Nanobody variants against a Ligilactobacillus MmcQ/YjbR family protein

The starting design was a 120-residue nanobody, modelled against a largely helical face of an MmcQ/YjbR family DNA-binding protein from Ligilactobacillus.

Target sequence: MNRDDFEKFVIQNYDASFDYPWKKSPRNEVFRHKDSKKWFALVMNVQKKWLGSDEDGMVDVVNLKCDKELVGSLQKEHGIFKAYHMNKENWVTVDLDGGVSDEKLKSLVRMSYDLTSGK

Starting nanobody: QVQLVESGGGLVQAGGSLRLSCAASGFTSRPYLMGWYRQAPGKQRELVAAIIGDVLAVYADFVEGRFTISRGNAKNTVYLQMNSLSVEDTAVYYCATDSGRGGPSSNEYWGQGTQVTVSS

Co-folded model of the target and the binder:
Amino acid sequence: MNRDDFEKFVIQNYDASFDYPWKKSPRNEVFRHKDSKKWFALVMNVQKKWLGSDEDGMVDVVNLKCDKELVGSLQKEHGIFKAYHMNKENWVTVDLDGGVSDEKLKSLVRMSYDLTSGK
Amino acid sequence: QVQLVESGGGLVQAGGSLRLSCAASGFTSRPYLMGWYRQAPGKQRELVAAIIGDVLAVYADFVEGRFTISRGNAKNTVYLQMNSLSVEDTAVYYCATDSGRGGPSSNEYWGQGTQVTVSS
């Protein structure tokens, strides 16, 4: 699922909005619960080498909140990494172009949305 | 009236296999996240494996590829296939779910557990 498809999926399936809160990083896109404004996803464009790739180039990634007991195990899945730019104990980074199936990504979005509900 | 019922535990020799089942009832819809946990005497309860949605399975490091979590076509049933068992796998195994609260740290419902005993 590319970045554009991710945005459509989230807006169509969740009571969510998005914005771009940083002037110096204008492509960083935050997805929020409409009621609480709490973050549950952050889309960024980052260098592939920051994900441990030998390749040059940029990739779109999404940061998603996950249960702290699942973080270590999730990072062993292909295309799921230690959080970039976020708390590493409660977040993971998912490569949107890294072969993570849509079903796996949708599962992780649901977890992040649920973990950020009610607070 | 939500219930989780584990079955399939027992006595097995080292190197053997067991298949645990967890039947969930009383939910209005399939539990989104279900997990297997274990507690050995004198130890804290620890995650063994969890399945998130239908396809995303995760495992503790000590599993080392020996166990497989899956969902059955039987409604709200989750399995743990345990192969190459060793004495260190001896524990009570529990099934649990978070009822949509976002993960194991918020597990609301627990089964009563099933004993797995591995003899050398």
């Amino acid at each position: 699922m590319n970045r554009d498809d991710f945005e459509k999926f989230v807006i169509q399936n969740y009571d969510a909005s998005f914005d771009y809160p940083w002037k110096k990083s204008p492509r960083n896109e935050v997805f929020r619960h409409k009621d609480s404004k709490k973050w549950f996803a952050l889309v960024m464009n980052v260098q592939k080498k920051w994900l441990g790739s030998d390749e040059d180039g940029m990739v779109d990634v999404v940061n998603l909140k996950c249960d702290k007991e699942l973080v270590g195990s999730l990072q062993k899945e292909h295309g799921i990494f230690k959080a970039y730019h976020m708390n590493k104990e409660n977040w993971v980074t998912v490569d949107l172009d890294g072969g993570v199936s849509d079903e796996k990504l949708k599962s992780l979005v649901r977890m992040s949305y649920d973990l950020t509900s009610g607070k | 009236q939500v219930q989780l019922v584990e079955s399939g535990g027992g006595l097995v020799q080292a190197g053997g296999s067991l298949r645990l089942s967890c039947a969930a009832s009383g939910f209005t819809s399939r539990p989104y996240l279900m997990g297997w946990y274990r507690q050995a005497p004198g130890k804290q309860r620890e995650l063994v494996a969890a399945i998130i949605g239908d396809v995303l399975a995760v495992y503790a490091d000590f599993v080392e590829g020996r166990f497989t979590i899956s969902r059955g076509n039987a409604k709200n049933t989750v399995y743990l296939q345990m192969n190459s068992l060793s004495v260190e796998d001896t524990a009570v195994y529990y099934c649990a779910t978070d009822s949509g609260r976002g993960g194991p740290s918020s597990n609301e419902y627990w089964g009563q557990g099933t004993q797995v005993t591995v003899s050398s």

All structures and outcomes here were computed, and none was confirmed by experiment. Numbering is sequential along each chain and follows no antibody scheme.

CDR2 supplied much of the interface. Its Ile52 lay against target Leu70 and Ser107, Val55 against target Glu103, and Leu56 among target Leu74, Glu77, Lys104 and Leu108. Binder Val58 and the backbone of Tyr59 met target Ser73, while framework Asp61 formed a salt bridge with target Lys76. In CDR1, Tyr32 reached target Ser107 and Arg110, and in CDR3, Pro104 and Ser105 sat by target Asp67. This was the first working design, the best so far, on which the next substitution was made.

When Leu33→Ile was introduced into CDR1, predicted binding improved. Leucine had only grazed target Leu70, whereas isoleucine packed against target Met111. Branching nearer the backbone probably suited this hydrophobic surface, and Ile33 entered the working design.

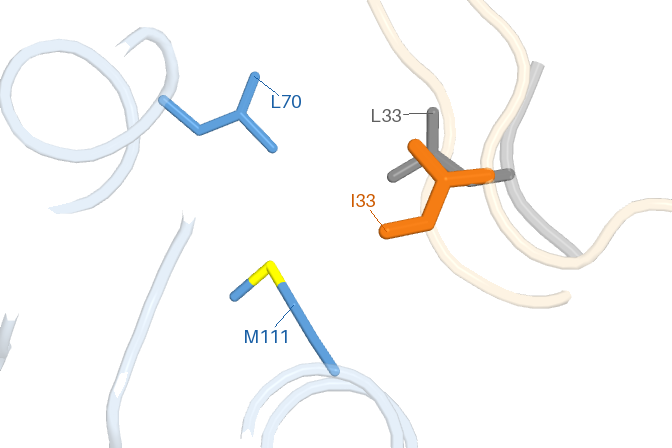
Leu33→Ile beside target Leu70 and Met111, with the old side chain gray, the new one orange and target residues blue. Throughout, dashed lines are the polar contacts of just the one model drawn; the text goes by what most predictions agree on, which may be fewer bonds.

With Ile52→Thr, the nanobody was predicted to bind far less avidly. Isoleucine had rested on target Leu70 and Ser107, and the variant could not be placed reliably. Threonine keeps the branch but is smaller and polar, which suggests that the site needed nonpolar bulk.

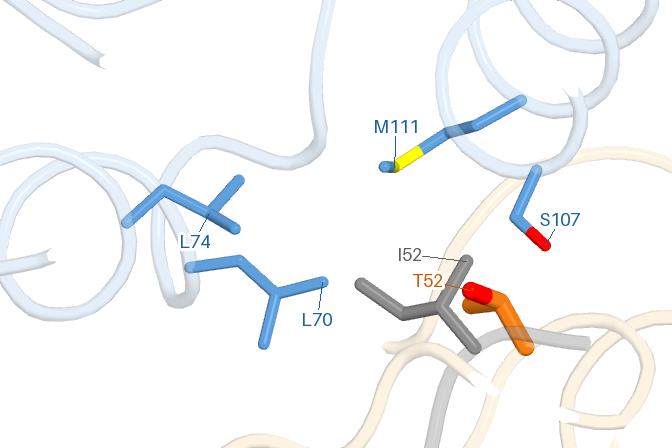
Ile52→Thr with target Leu70, Leu74, Ser107 and Met111.

Tyr59→Glu against the working design was a tie in computed binding. Both residues hydrogen-bonded to target Ser73 through the binder's backbone, a contact that did not require the ring. Tyr59 stayed.

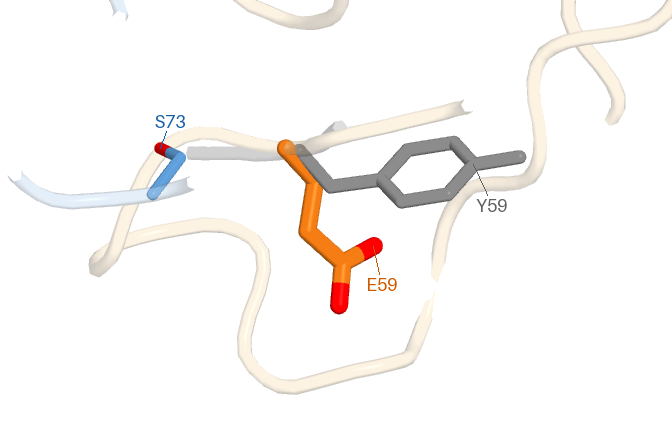
Tyr59→Glu beside target Ser73.

Val55→His was expected to leave the strength of the complex about unchanged. Histidine leaned on target Glu103 as valine had, apparently adding nothing, and was not taken forward.

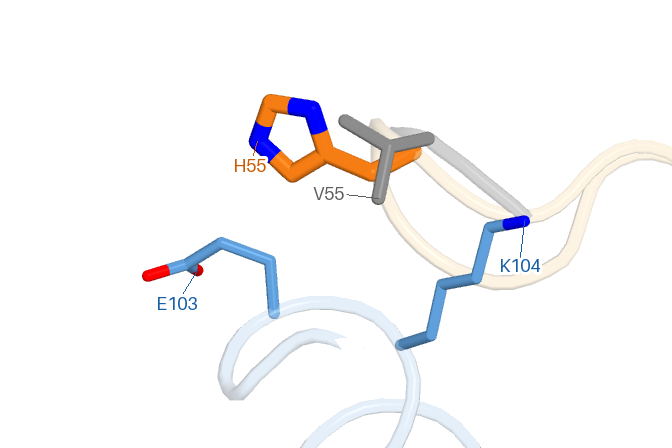
Val55→His near target Glu103 and Lys104.

When Tyr32→Leu + Leu56→Phe went in, modelled binding improved. Binder position 32 gave up a hydrogen bond to the backbone of target Ser107, but kept target Arg110 and added Met111. Phe56 retained target Leu74, Lys104 and Leu108 and exchanged Ser107 for Glu77 and Ile80, as though the larger ring filled that pocket more completely. Neither substitution was tested alone, so the credit belonged to the pair, and both were carried forward.

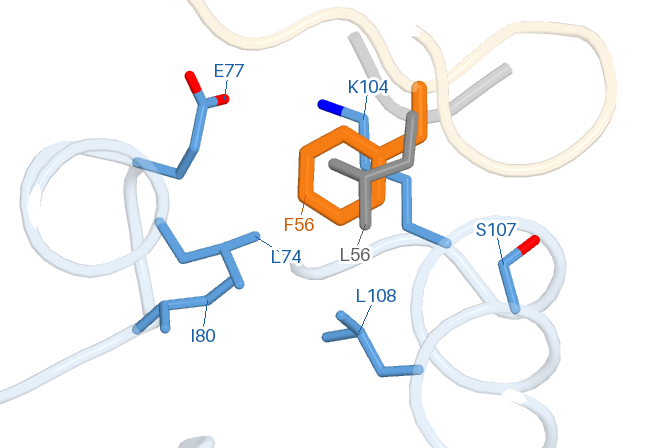
Leu56→Phe among target Leu74, Glu77, Ile80, Lys104, Ser107 and Leu108.

With Leu32→Tyr + Ile52→Asn, predicted binding was much weaker. Leu32 had covered target Arg110 and Met111, and Ile52 target Leu70, Ser107 and Met111; the variant had no dependable placement. Since earlier designs had accommodated Tyr32, the polar asparagine was the likelier cause.

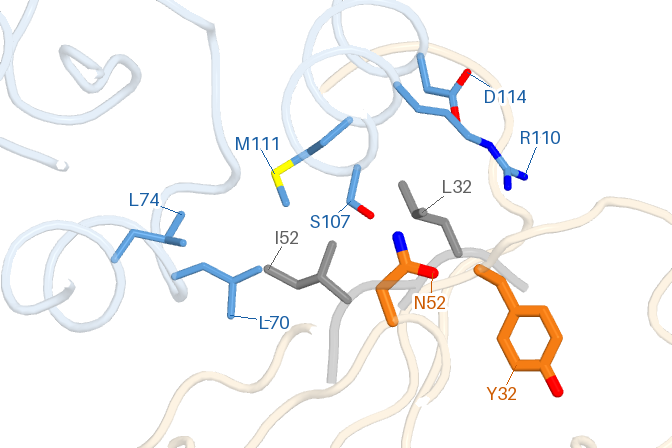
Leu32→Tyr + Ile52→Asn laid onto the earlier design's pose, with target Leu70, Leu74, Ser107, Arg110, Met111 and Asp114.

Ala57→Tyr + Pro104→Lys came out level with the working design in predicted binding. Binder position 57 only brushed target Glu77 either way. Pro104 had lain on target Asp67, Glu69 and Leu70, while lysine scarcely reached target Leu115. A new hydrogen bond from the backbone of binder Ser106 to target Asp67 may have helped offset that loss. Neither substitution was kept.

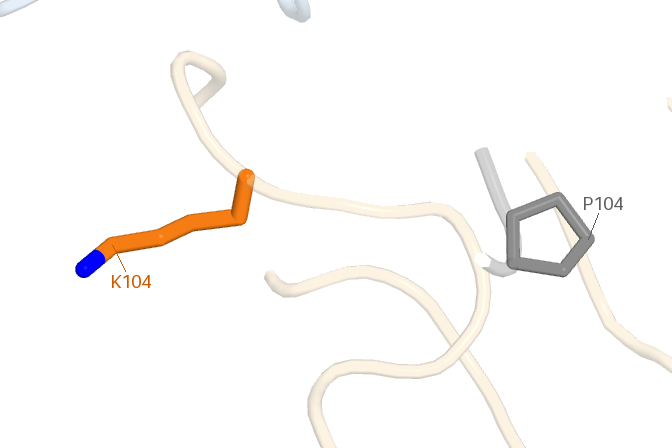
Pro104→Lys, with the old binder laid onto the new pose.

Phe56→Glu was expected to weaken the complex greatly. The ring had sat among target Leu74, Glu77, Ile80, Lys104 and Leu108, and with glutamate no trustworthy pose emerged. Burying a carboxylate among hydrophobic side chains, close to another glutamate, would plausibly be costly.

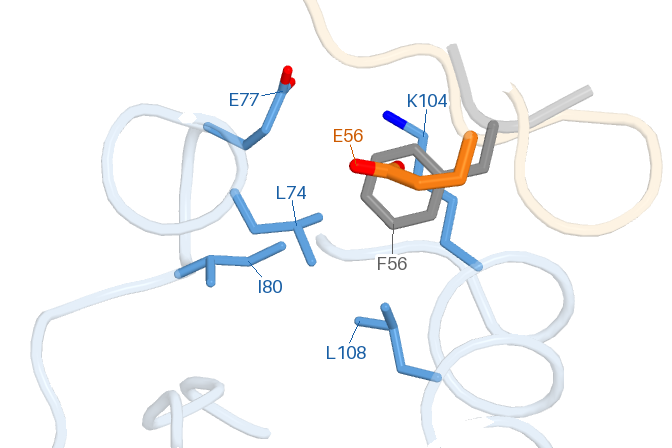
Phe56→Glu with target Leu74, Glu77, Ile80, Lys104 and Leu108.

When Leu32→Asp + Ile52→Thr was introduced, computed binding fell steeply. Both original side chains had touched target Met111, and the variant's position was too uncertain to assign contacts. Thr52 had already been damaging alone, so the aspartate's share was unclear, but any attraction to target Arg110 did not rescue the pair.

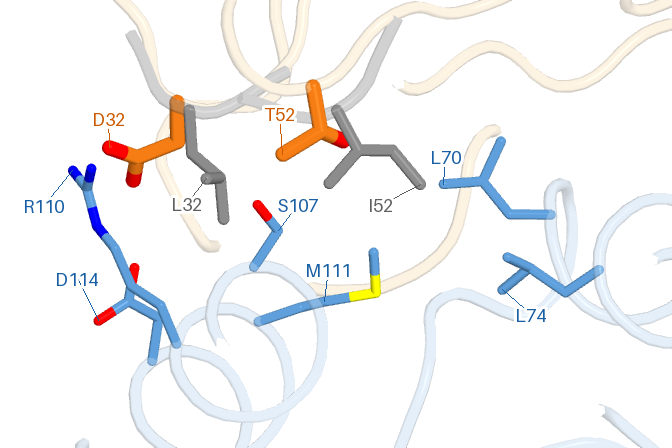
Leu32→Asp + Ile52→Thr laid onto the earlier design's pose, with target Leu70, Leu74, Ser107, Arg110, Met111 and Asp114.

With Tyr59→Ile, the nanobody was predicted to bind less avidly. The backbone hydrogen bond to target Ser73 survived, and binder Val58 even gained contact with target Leu74. The contacts did not explain the decline, particularly as glutamate had been tolerated here.

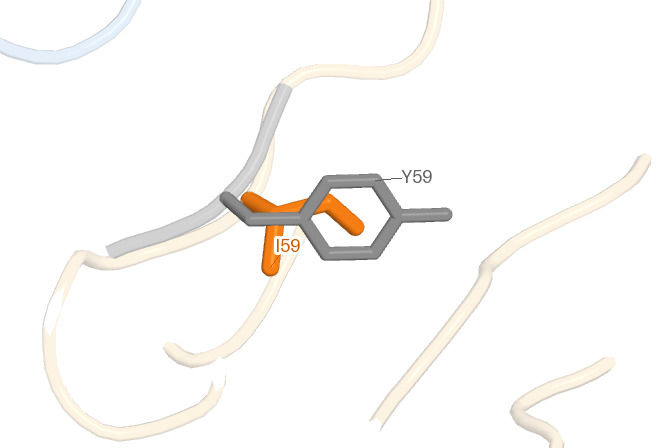
Tyr59→Ile in the binder.

Between Phe56→Tyr and the working design, the predicted advantage lay with the working design. Tyrosine kept target Leu74, Glu77, Lys104 and Leu108 but lost Ile80, and binder Val58 traded target Ser73 for Leu74. The added hydroxyl probably fitted poorly at the nonpolar end of the pocket.

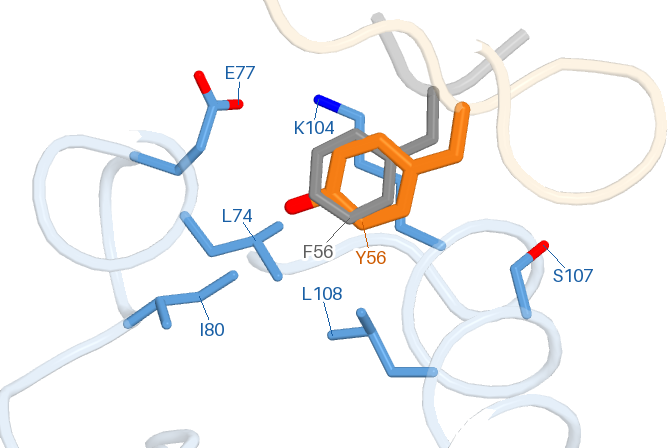
Phe56→Tyr among target Leu74, Glu77, Ile80, Lys104, Ser107 and Leu108.

Ile33→Phe + Phe56→Gln was expected to give a far weaker complex. Ile33 had packed against target Leu70 and Met111, and Phe56 had reached target Ile80, but this variant found no convincing orientation. A polar amide replacing the ring could account for that, though crowding at binder position 33 might have contributed.

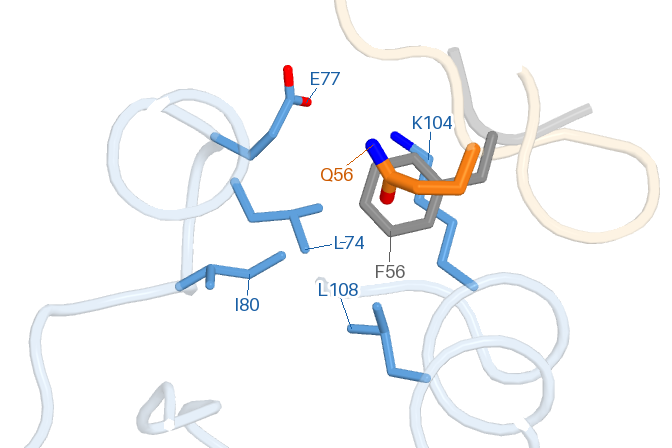
Phe56→Gln with target Leu74, Glu77, Ile80, Lys104 and Leu108.

When Ala57→Tyr + Arg101→Phe was introduced, modelled binding declined. Alanine had skimmed target Glu77, and arginine target Asp114 and Leu115, while neither aromatic replacement made a lasting contact. Among several shifts elsewhere, binder Ile33 lost target Met111. That, or removing a positive charge near target Asp114, may have mattered, but the two substitutions were not separated.

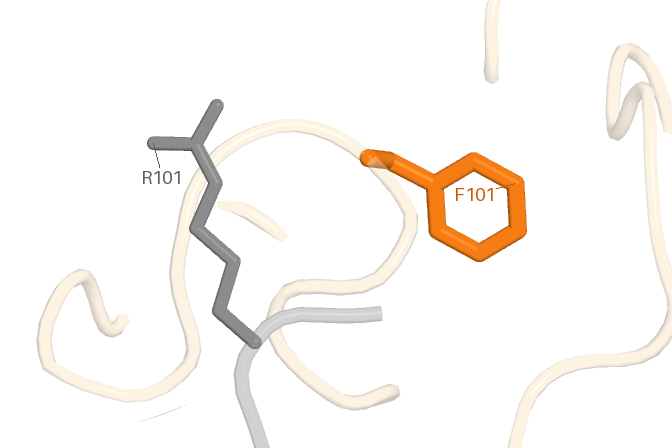
Arg101→Phe, with the old binder laid onto the new pose.

With Glu108→Tyr in CDR3, the nanobody was predicted to bind more avidly. Glutamate had made no consistent contact, whereas tyrosine both lay against target Asp67 and hydrogen-bonded to it. Binder Tyr37 also gained target Glu69, and binder Ala50 gained target Leu70. A neutral hydrogen-bond donor presumably suited this acidic edge better than another carboxylate. Tyr108 joined the working design.

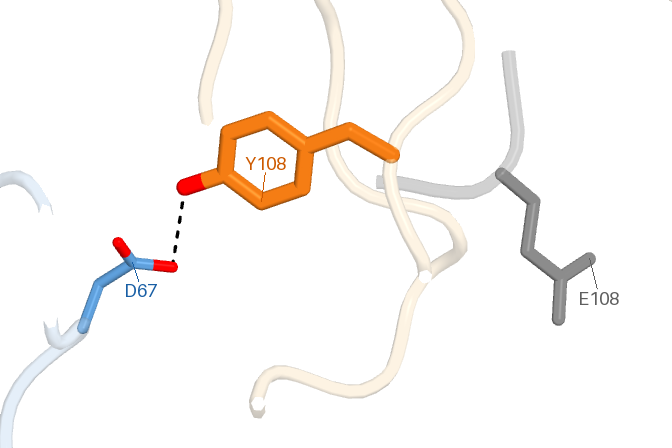
Glu108→Tyr beside target Asp67.

Val55→Glu against the updated working design was a draw in computed binding. Valine's packing on target Glu103 dwindled to a glancing touch, perhaps because the like charges kept apart. That contact seemed to count for little, and Val55 remained.

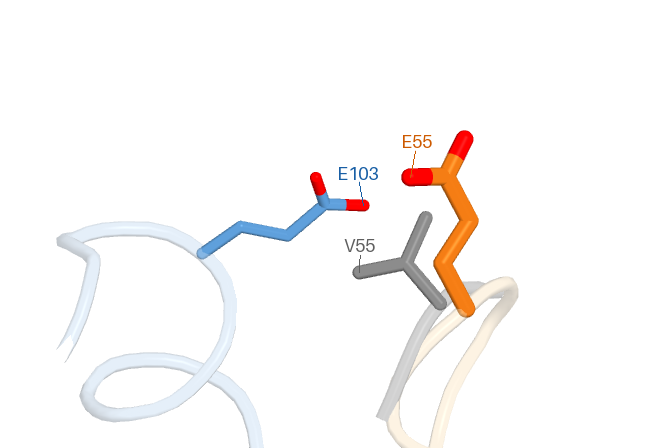
Val55→Glu beside target Glu103.

Ile52→Trp + Arg101→His was expected to weaken the complex severely. Ile52 had by then been nested among target Leu70, Leu74, Ser107 and Met111, while Arg101 hardly reached target Asp114. No reliable pose was obtained. Tryptophan was probably too large for the site, although an effect of the histidine could not be excluded.

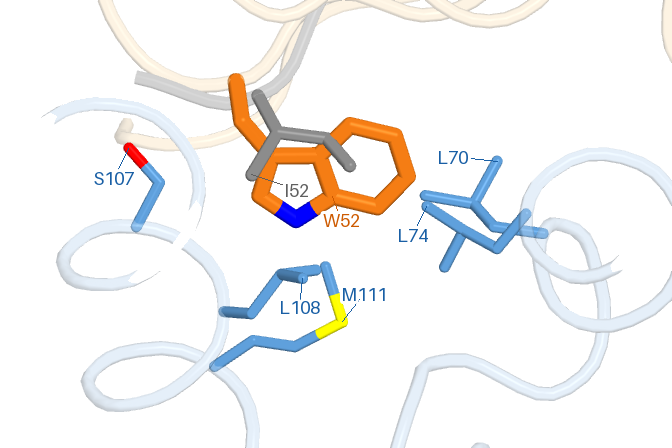
Ile52→Trp laid onto the earlier design's pose, with target Leu70, Leu74, Ser107, Leu108 and Met111.

When Leu32→Tyr + Phe56→Asn went in, predicted binding dropped sharply. Tyr32 kept target Arg110 and Met111 and recovered its hydrogen bond to the Ser107 backbone. Asn56 hydrogen-bonded to target Lys104 and Ser107 but abandoned Leu74, Glu77, Ile80 and Leu108. The new polar contacts apparently could not repay the lost hydrophobic burial, as often happens when they merely replace bonds to water.

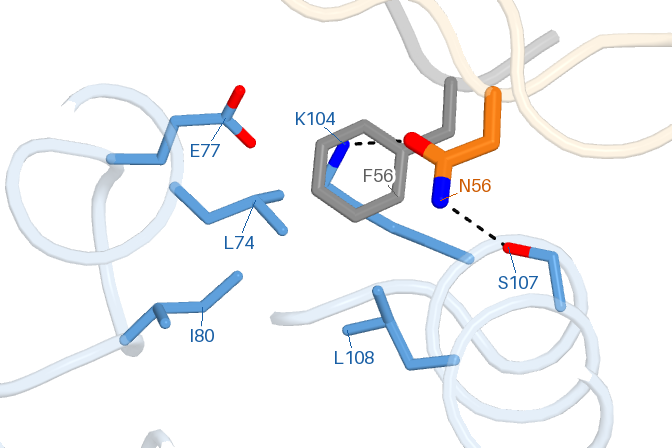
Phe56→Asn among target Leu74, Glu77, Ile80, Lys104, Ser107 and Leu108.

With Gly53→Tyr + Gly102→Met, the modelled nanobody bound far less avidly. The glycines had made only marginal contact, whereas Tyr53 lay on target Ser107, Arg110 and Met111, and Met102 on target Asp67 and Leu115. However, binder Leu32 and Ile33 both lost target Met111, and binder Ala50 lost target Leu70. The added bulk seemed to displace better packing, and the loops may also have needed glycine's backbone freedom.

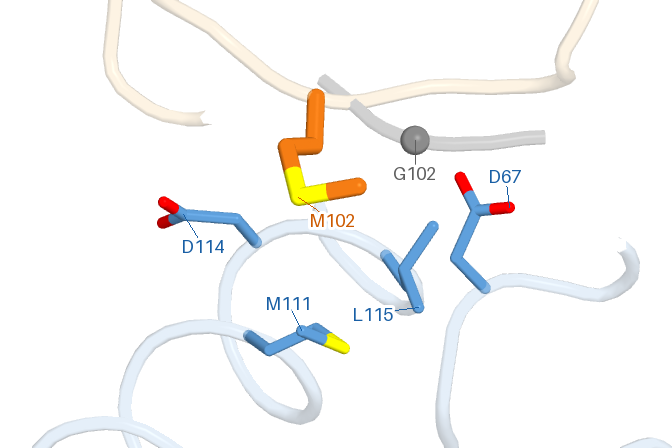
Gly102→Met with target Asp67, Met111, Asp114 and Leu115.

Setting Ile52→Leu + Phe56→Tyr against the working design gave the latter a large predicted advantage. Leu52 kept target Ser107 and Met111 and gained Leu108, but let go of Leu70 and Leu74, while Tyr56 again missed target Ile80. Tyr56 alone had cost less in an earlier design, which suggests that shape mattered at binder position 52 as well as hydrophobicity.

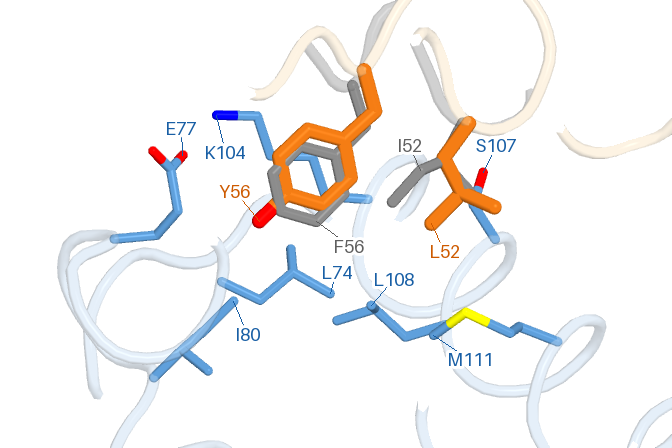
Ile52→Leu + Phe56→Tyr with target Leu74, Glu77, Ile80, Lys104, Ser107, Leu108 and Met111.

The best design overall carried Tyr32→Leu + Leu33→Ile + Leu56→Phe + Glu108→Tyr. Its predicted binding was far better than that of the start, and its interface was modelled with confidence.

Final nanobody: QVQLVESGGGLVQAGGSLRLSCAASGFTSRPLIMGWYRQAPGKQRELVAAIIGDVFAVYADFVEGRFTISRGNAKNTVYLQMNSLSVEDTAVYYCATDSGRGGPSSNYYWGQGTQVTVSS

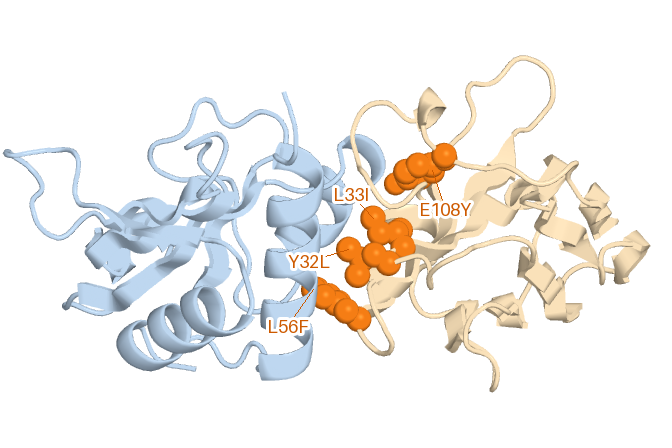
The whole final complex, with the target pale blue, the binder pale orange and side chains that differ from the start as orange spheres.

The predictions favored a closely fitted hydrophobic center, with binder Ile52 against target Leu70, Leu74, Ser107 and Met111, and binder Phe56 reaching target Ile80 among Leu74, Glu77, Lys104 and Leu108. Beside it they favored aliphatic side chains at binder positions 32 and 33 over target Met111, although Leu32 was only shown to help together with Phe56. At the polar rim, they preferred tyrosine to glutamate at binder position 108, facing target Asp67, and the best design retained the bonds from binder Asp61 to target Lys76 and from the binder's Tyr59 backbone to target Ser73.

Binder position 55 was permissive, accepting histidine or glutamate without predicted gain or loss. The predictions disfavored variants with polar, oversized or differently branched residues at binder position 52, a charge, amide or even a hydroxyl at 56, isoleucine at 59, or bulky replacements for Gly53 and Gly102 together. They favored extra contacts only where the central packing stayed intact.